# Designing a minibinder for a Vibrionaceae CIA30-domain protein

The target is a Vibrionaceae protein containing an NADH:ubiquinone oxidoreductase intermediate-associated protein 30 (CIA30) domain. The binding site spans several strands, neighbouring loops and a short helical turn, mixing hydrophobic and positively charged side chains.

Target sequence: MPMLPYSLYTLISLWFLLASSLTLSSNANASDTAMIDLTKPNEYQLWRSTNDNVMGGISQGGVRYDGETSLFSGELSLENNGGFSSANRSIEIAPEMVEVALTFIGDGRTYQMRFASWNNGNRVTYKHEFTTEKGKQQTKTFKLEDFKATFRGRPVYNAPTLIAKDVKQLGVLIADKRAGSFELKLIKIEFQP

The starting binder, 89 residues long: DDDDDDDLLVFLLYRFLSTSEKKEVIIEFLRKSGDSNAEEAYDRIRQLPPGEKEDFLDLAFENLMDEKDDRKKIKKVIYKAIKNKLKKQ

Co-folded model of the target and the binder:
């Protein structure tokens, strides 16, 4: 009995030190994003476009760096069962976040901010529309809980509320039923508790 | 417009489908629409990275549900796919 108490205290002390280090590393290395600076030249490389051309539509669109911003731009077409252009990136958001602010310069067209979440193995996408004034820098702030699950624009009463911890992607989309060029200069996306 | 009440059911049924089954729904819709590029669309969808494939399949479905004639066609395709899925189980 006397020989074991010293060794046991030493082992317990090492266990606490290891647990403390793991806790600090876990907190310090959380891959949670509070802000995306879309004015950085390399940010656009994290974005991937998804357009209706995959199914035979002829819309074109994506994100590129225009020398100042991450520019979401292209040409929307309603031909061949088409009518959409989108761009998305992966993201992890701290669980306490409840709001998102988007800063942009638009072209007068209407866009959607979108999130994809995973909940109990189910992928759900959510949207919030926002209008733009041509050439004006605007900031729009949305509560995450105000995003609607994407079922033809109707609210889905039994869909889970969008919460930060479930989010794995964010993006932008244009599907405003108007053919023609579009330009949305993205400047900043910022999450707030 | 009497189909609007089951739009929610159709969205839930589509989400129940696997990625492969969602692809077959979109392709069958294109075949029924007389689209000569349905085979090429099959290959393009198959080649998408996994995350982009899921995004595309959901966006395509949303877009098709927004136009009345497309909506009616894709609902029929989905109901048939679900019926076939249940028979195999």
């Amino acid at each position: 009995m006397p020989m074991l108490p010293y060794s046991l205290y030493t082992l317990i002390s090492l266990w606490f030190l290891l647990a403390s280090s793991l806790t600090l590393s876990s907190n310090a290395n959380a891959s949670d994003t509070a802000m995306i600076d879309l004015t950085k030249p390399n940010e656009y490389q994290l974005w991937r476009s998804t357009n209706d051309n995959v199914m035979g539509g002829i819309s074109q669109g994506g994100v590129r760096y225009d020398g100042e911003t991450s520019l979401f731009s292209g040409e929307l077409s309603l031909e061949n069962n088409g009518g959409f252009s989108s761009a998305n990136r992966s993201i992890e958001i701290a669980p306490e976040m409840v709001e998102v602010a988007l800063t942009f310069i638009g072209d007068g067209r209407t866009y959607q901010m979108r999130f994809a979440s995973w909940n109990n193995g189910n992928r759900v996408t959510y949207k919030h529309e926002f209008t733009t004034e041509k050439g004006k820098q605007q900031t729009k702030t949305f509560k995450l809980e105000d995003f609607k699950a994407t079922f033809r624009g109707r609210p889905v009463y039994n869909a889970p509320t969008l919460i930060a911890k479930d989010v794995k992607q964010l993006g932008v989309l244009i599907a405003d039923k108007r053919a023609g060029s579009f330009e949305l200069k993205l400047i900043k996306i910022e999450f707030q508790p | 417009d009497d189909d609007d009440d089951d739009d929610l059911l159709v969205f839930l049924l589509y989400r129940f489908l696997s990625t492969s089954e969602k692809k077959e729904v979109i392709i069958e819709f294109l075949r029924k629409s007389g689209d000569s590029n349905a085979e090429e669309a099959y290959d393009r969808i198959r080649q998408l990275p996994p995350g982009e494939k899921e995004d595309f399949l959901d966006l395509a479905f949303e877009n098709l549900m927004d136009e009345k004639d497309d909506r009616k066609k894709i609902k029929k395709v989905i109901y048939k796919a679900i019926k076939n899925k249940l028979k195999k189980q």

Structures and outcomes here are computed, so each is a plausible estimate and none is a measurement. Each variant is made from, and compared with, the best design so far, called the working design.

## 1. Phe56 to Leu

The binder's Phe56, in helix 4, rests against the target's Thr50, Val54, Met55 and Phe84. Is leucine predicted to be an improvement?

No, it is a large step backward, and the variant cannot be placed reliably on the target. Leucine probably fills this hydrophobic patch less fully than the ring.

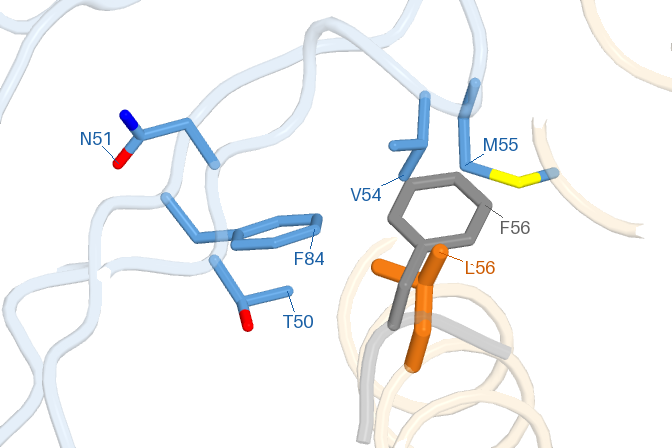
Phe56 to Leu near target Thr50, Val54, Met55 and Phe84, with the old side chain gray, the new one orange and target residues blue. Here and below, any dashes link polar atoms that lie close in one sampled model; some don't hold up in repeat predictions, and the text doesn't count them.

## 2. Asp55 to Asn

The binder's Asp55, in helix 4, forms a salt bridge with target Arg123 and a hydrogen bond with Gln169. With asparagine, is predicted binding going to be worse?

No, better, and the edit joins the working design. Asn55 only grazes target Thr50, Ser86, Asn88 and Arg123, while binder Glu54 gains contact with target Trp118. The contacts offer no clear explanation, though a neutral amide may be easier to bury partly than a charge.

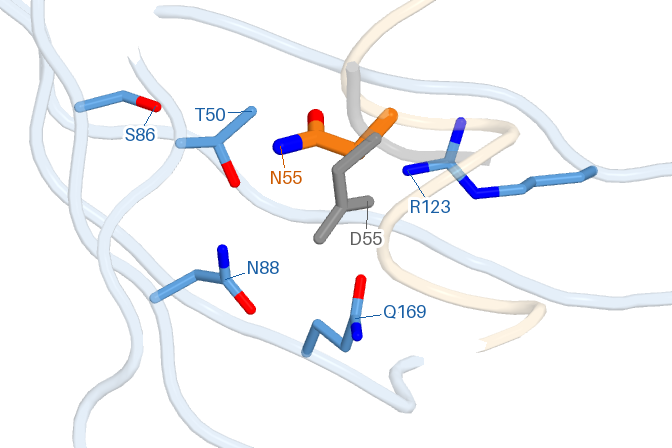
Asp55 to Asn among target Thr50, Ser86, Asn88, Arg123 and Gln169.

## 3. Phe56 to Leu, alongside Asn55

In the updated binder, Phe56 still meets target Thr50, Val54, Met55 and Phe84. Is it true that leucine now changes predicted binding very little?

No, it deteriorates. Leu56 keeps the other contacts but misses target Met55, as does binder Leu30. Both results suggest that the patch needs the ring's bulk.

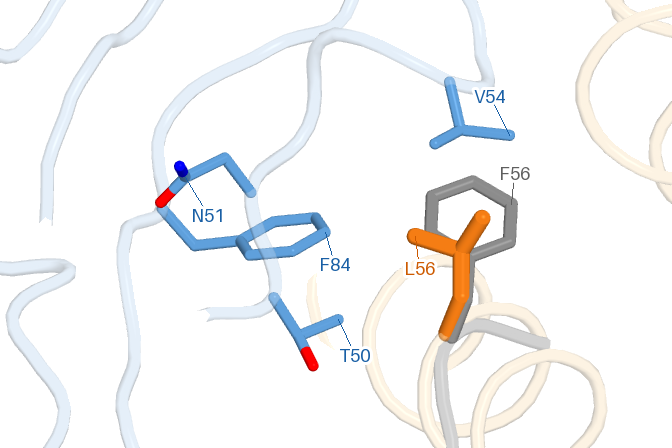
Phe56 to Leu near target Thr50, Val54 and Phe84, with the old binder laid onto the new pose.

## 4. Leu30 to Gly

The binder's Leu30, in helix 2, lies against target Met55. Should the glycine variant be considered a predicted downgrade?

Yes, a downgrade. Gly30 has no lasting contact with the target. Removing the side chain probably uncovers part of the methionine, and glycine may also loosen the helix.

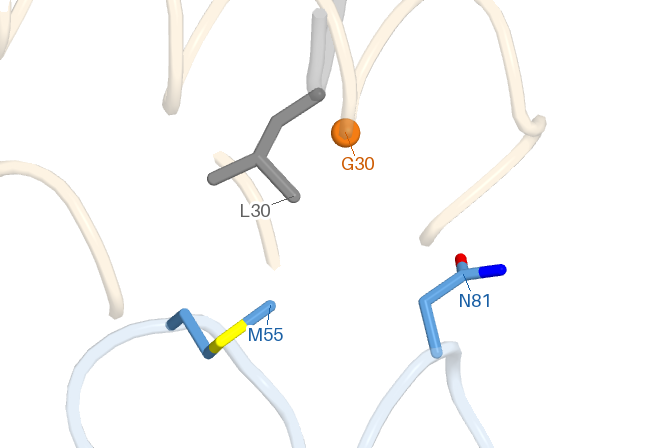
Leu30 to Gly near target Met55 and Asn81.

## 5. Leu30 to Tyr

Here tyrosine replaces the same binder leucine beside target Met55. Could that cost the binder some of its modelled grip?

Yes, the grip loosens greatly, and no dependable binding pose emerges. Taken with glycine, this suggests a space that suits a medium hydrophobic side chain but is too tight for tyrosine.

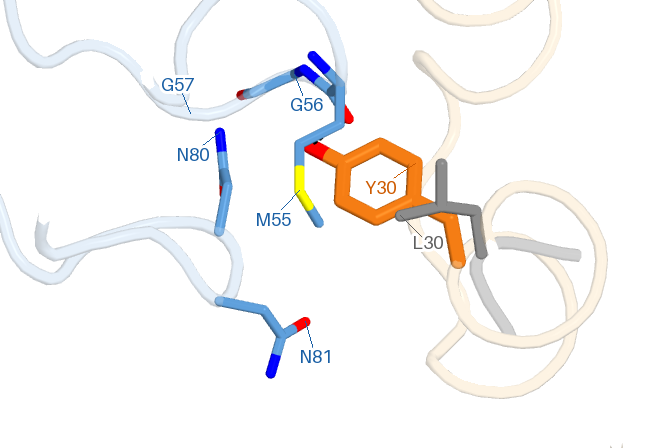
Leu30 to Tyr near target Met55, Gly56, Gly57, Asn80 and Asn81.

## 6. Phe29 to Gln

The binder's Phe29, also in helix 2, leans on target Asn81. Is the glutamine variant predicted to bind more strongly or more weakly?

Neither, it is about on par, so Phe29 stays. Gln29 makes no persistent target contact, while binder Asp58 gains a hydrogen bond to target Thr125 and binder Asp70 loses one to Asn81. The ring probably contributes little, or shifts elsewhere compensate.

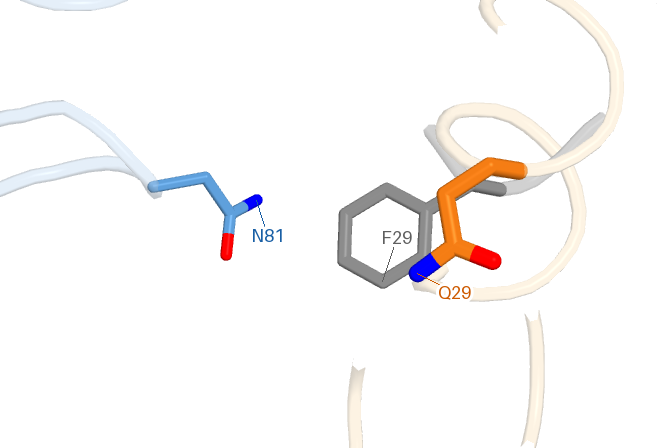
Phe29 to Gln beside target Asn81.

## 7. Glu62 to Ser

The binder's Glu62, in helix 4, forms a salt bridge with target Arg114 and touches and hydrogen-bonds to Thr150. Does serine promise an improvement in predicted binding?

No, it is a major setback, leaving the binder's placement uncertain. Serine is short and uncharged, so it presumably cannot replace the pairing with the arginine.

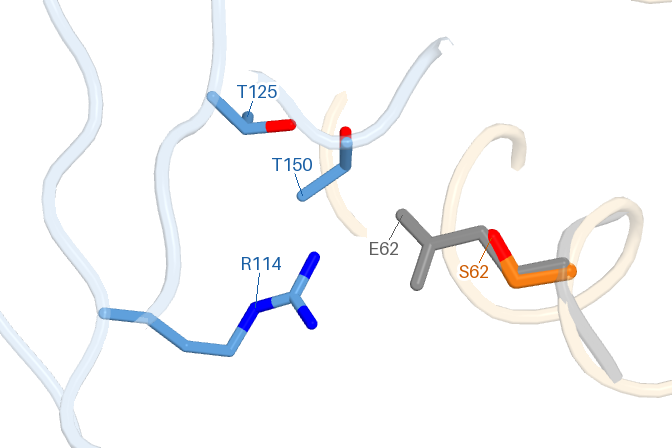
Glu62 to Ser near target Arg114, Thr125 and Thr150, with the variant laid onto the earlier design's pose.

## 8. Gly51 to Glu

The binder's Gly51, at the start of helix 4, only brushes target Arg123 and Gln169. Is the glutamate variant expected to bind worse?

No, better, and Glu51 is carried forward. It touches target Gln169 only lightly, so direct contacts do not explain the gain. Glutamate may steady the helix or complement the site's positive charge.

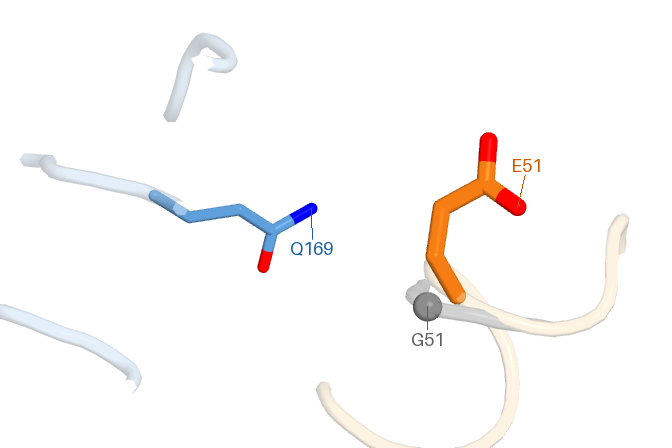
Gly51 to Glu beside target Gln169.

## 9. Leu8 to Tyr

The binder's Leu8, in helix 1, makes glancing contact with target Phe151, Arg152 and Arg154. Would you say that tyrosine leaves predicted binding nearly unchanged?

In fact it improves, and Tyr8 enters the working design. It lies against target Arg154 and hydrogen-bonds to the backbone of Pro155 and Tyr157, while binder Phe11 and Arg15 gain contact with target Val156. Its longer reach and hydroxyl probably fasten helix 1 to this loop, outweighing some contacts lost along helix 4.

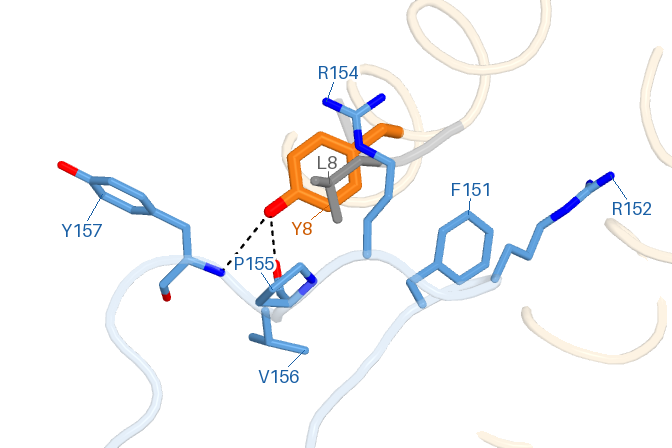
Leu8 to Tyr beside target Phe151, Arg152, Arg154, Pro155, Val156 and Tyr157.

## 10. Leu64 to Trp

The binder's Leu64, in helix 4, sits against target Met55. Does tryptophan count as a downgrade in predicted binding?

Yes, it does. Trp64 keeps that contact, reaches target Asn81 and hydrogen-bonds to its backbone. These additions do not account for the decline, but the large ring may strain the packing around the methionine.

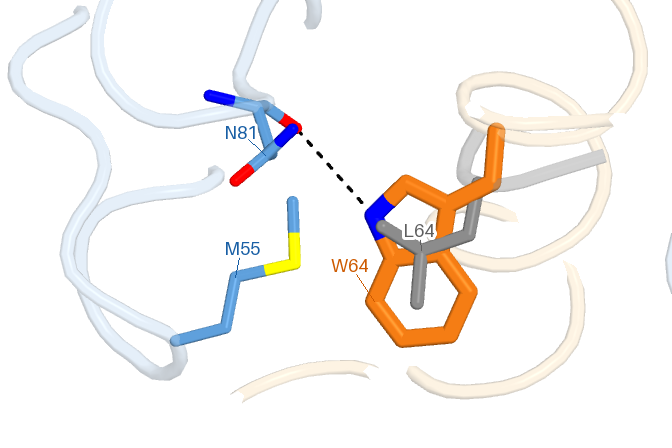
Leu64 to Trp near target Met55 and Asn81.

## 11. Glu52 to Gln

The binder's Glu52, early in helix 4, touches target Thr50. Might glutamine loosen the modelled grip?

No, the grip stays about as before, and Glu52 is retained. Gln52 meets target Arg48 and hydrogen-bonds to the Ser49 backbone, while binder Asn55 gains hydrogen bonds to target Arg123 and Gln169. A negative charge seems dispensable here.

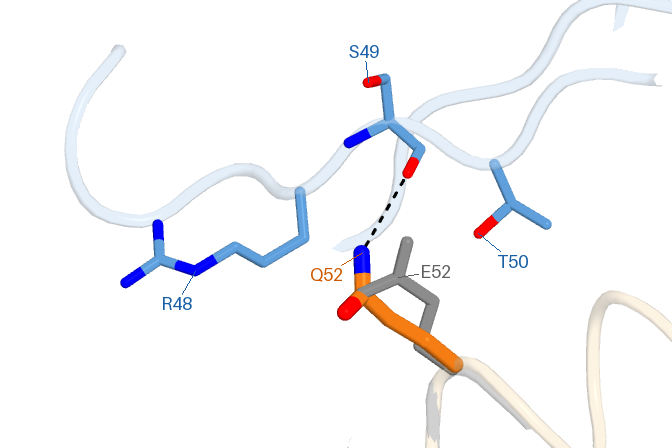
Glu52 to Gln near target Arg48, Ser49 and Thr50.

## 12. Leu59 to Val

The binder's Leu59, midway along helix 4, nestles against target Phe84 and Leu173. Does valine make a stronger or weaker predicted binder?

Neither, the two are comparable, and Leu59 stays. Val59 reaches the same target residues, which suggests that a slightly smaller hydrophobic side chain is enough.

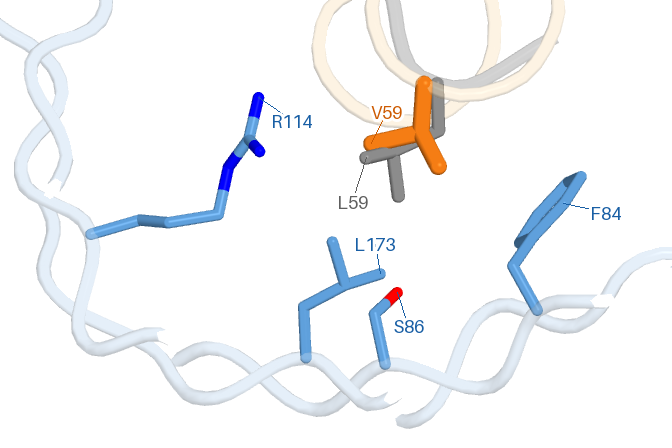
Leu59 to Val near target Phe84, Ser86, Arg114 and Leu173.

## 13. Asn63 to Tyr

The binder's Asn63, in helix 4, touches target Phe84 and hydrogen-bonds to Lys177 and the backbone of Asn81 and Gly82. Is tyrosine predicted to improve on it?

No, it is a long step backward. Tyr63 keeps only the Phe84 contact, and binder Asp66 loses its packing against target Lys177. The compact amide probably fits the loop's backbone in a way the bulky ring cannot.

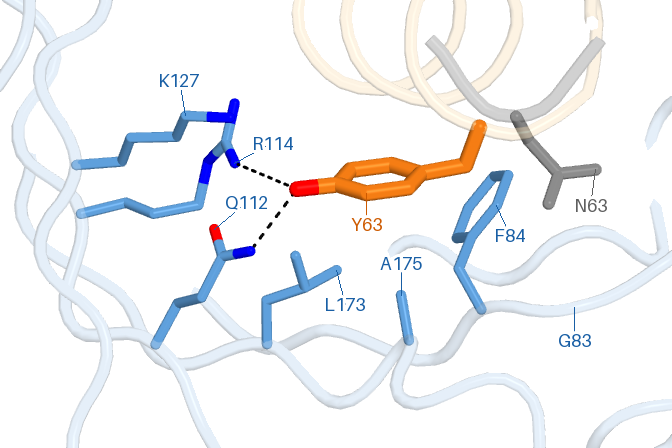
Asn63 to Tyr near target Gly83, Phe84, Arg114, Lys127 and Leu173.

## 14. Glu62 to Ser, alongside Glu51 and Tyr8

In the current binder, Glu62 retains its salt bridge to target Arg114. Is serine going to worsen predicted binding in this setting?

Yes, greatly. Ser62 merely skims target Thr150, and binder Phe61 loses contact with target Phe151. The salt bridge is missing from this variant and was present in both parent designs, so it is the likely anchor.

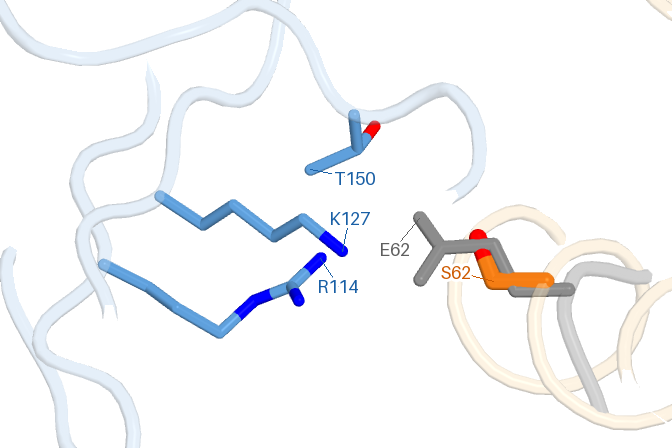
Glu62 to Ser near target Arg114, Lys127 and Thr150.

## 15. Glu52 to Lys

The binder's Glu52, against target Thr50, now becomes lysine. Is it fair to expect little change in binding?

No, predicted binding deteriorates sharply. Lys52 hydrogen-bonds to the backbone of target Ser49, and binder Phe11 and Arg15 lose contact with target Val156. Since neutral glutamine makes the same backbone bond and is tolerated, the likely problem is positive charge near target Arg48.

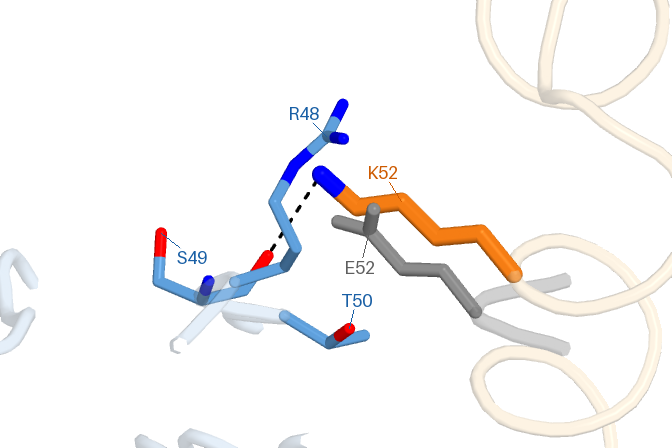
Glu52 to Lys near target Arg48, Ser49 and Thr50.

## The resulting design

The best design carries Leu8 to Tyr, Gly51 to Glu and Asp55 to Asn. It is predicted to bind far better than the start, with a confidently modelled interface.

Final sequence: DDDDDDDYLVFLLYRFLSTSEKKEVIIEFLRKSGDSNAEEAYDRIRQLPPEEKENFLDLAFENLMDEKDDRKKIKKVIYKAIKNKLKKQ

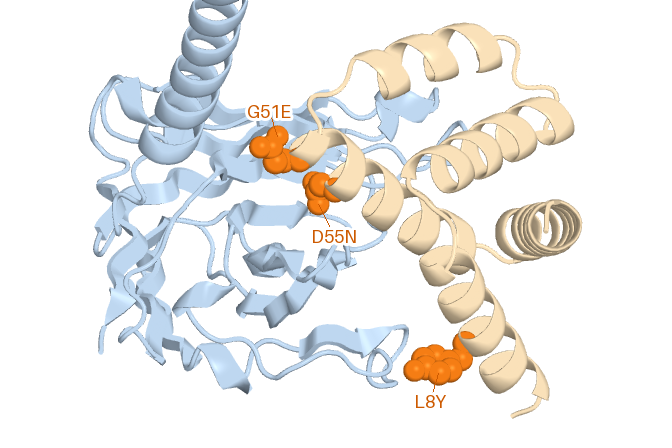
The whole final complex, with the target pale blue, the binder pale orange and side chains that differ from the start as orange spheres.

## What this target wants from a binder

The predictions favor closely fitted hydrophobic side chains around target Val54, Met55 and Phe84: phenylalanine at binder position 56, leucine at 30 and 64, and leucine or valine at 59. They also favor binder Glu62 paired with target Arg114, Asn63 bonded to the backbone of target Asn81 and Gly82, and Tyr8 reaching the target loop from Arg154 to Tyr157.

Early in helix 4, they prefer glutamate to glycine at binder position 51 and asparagine to aspartate at 55, while 52 accepts glutamate or glutamine. Binder position 29 tolerates losing its ring.

For predicted binding, avoid shrinking binder residues 30, 56 or 62, putting large aromatics at 30, 63 or 64, or placing a positive charge at 52.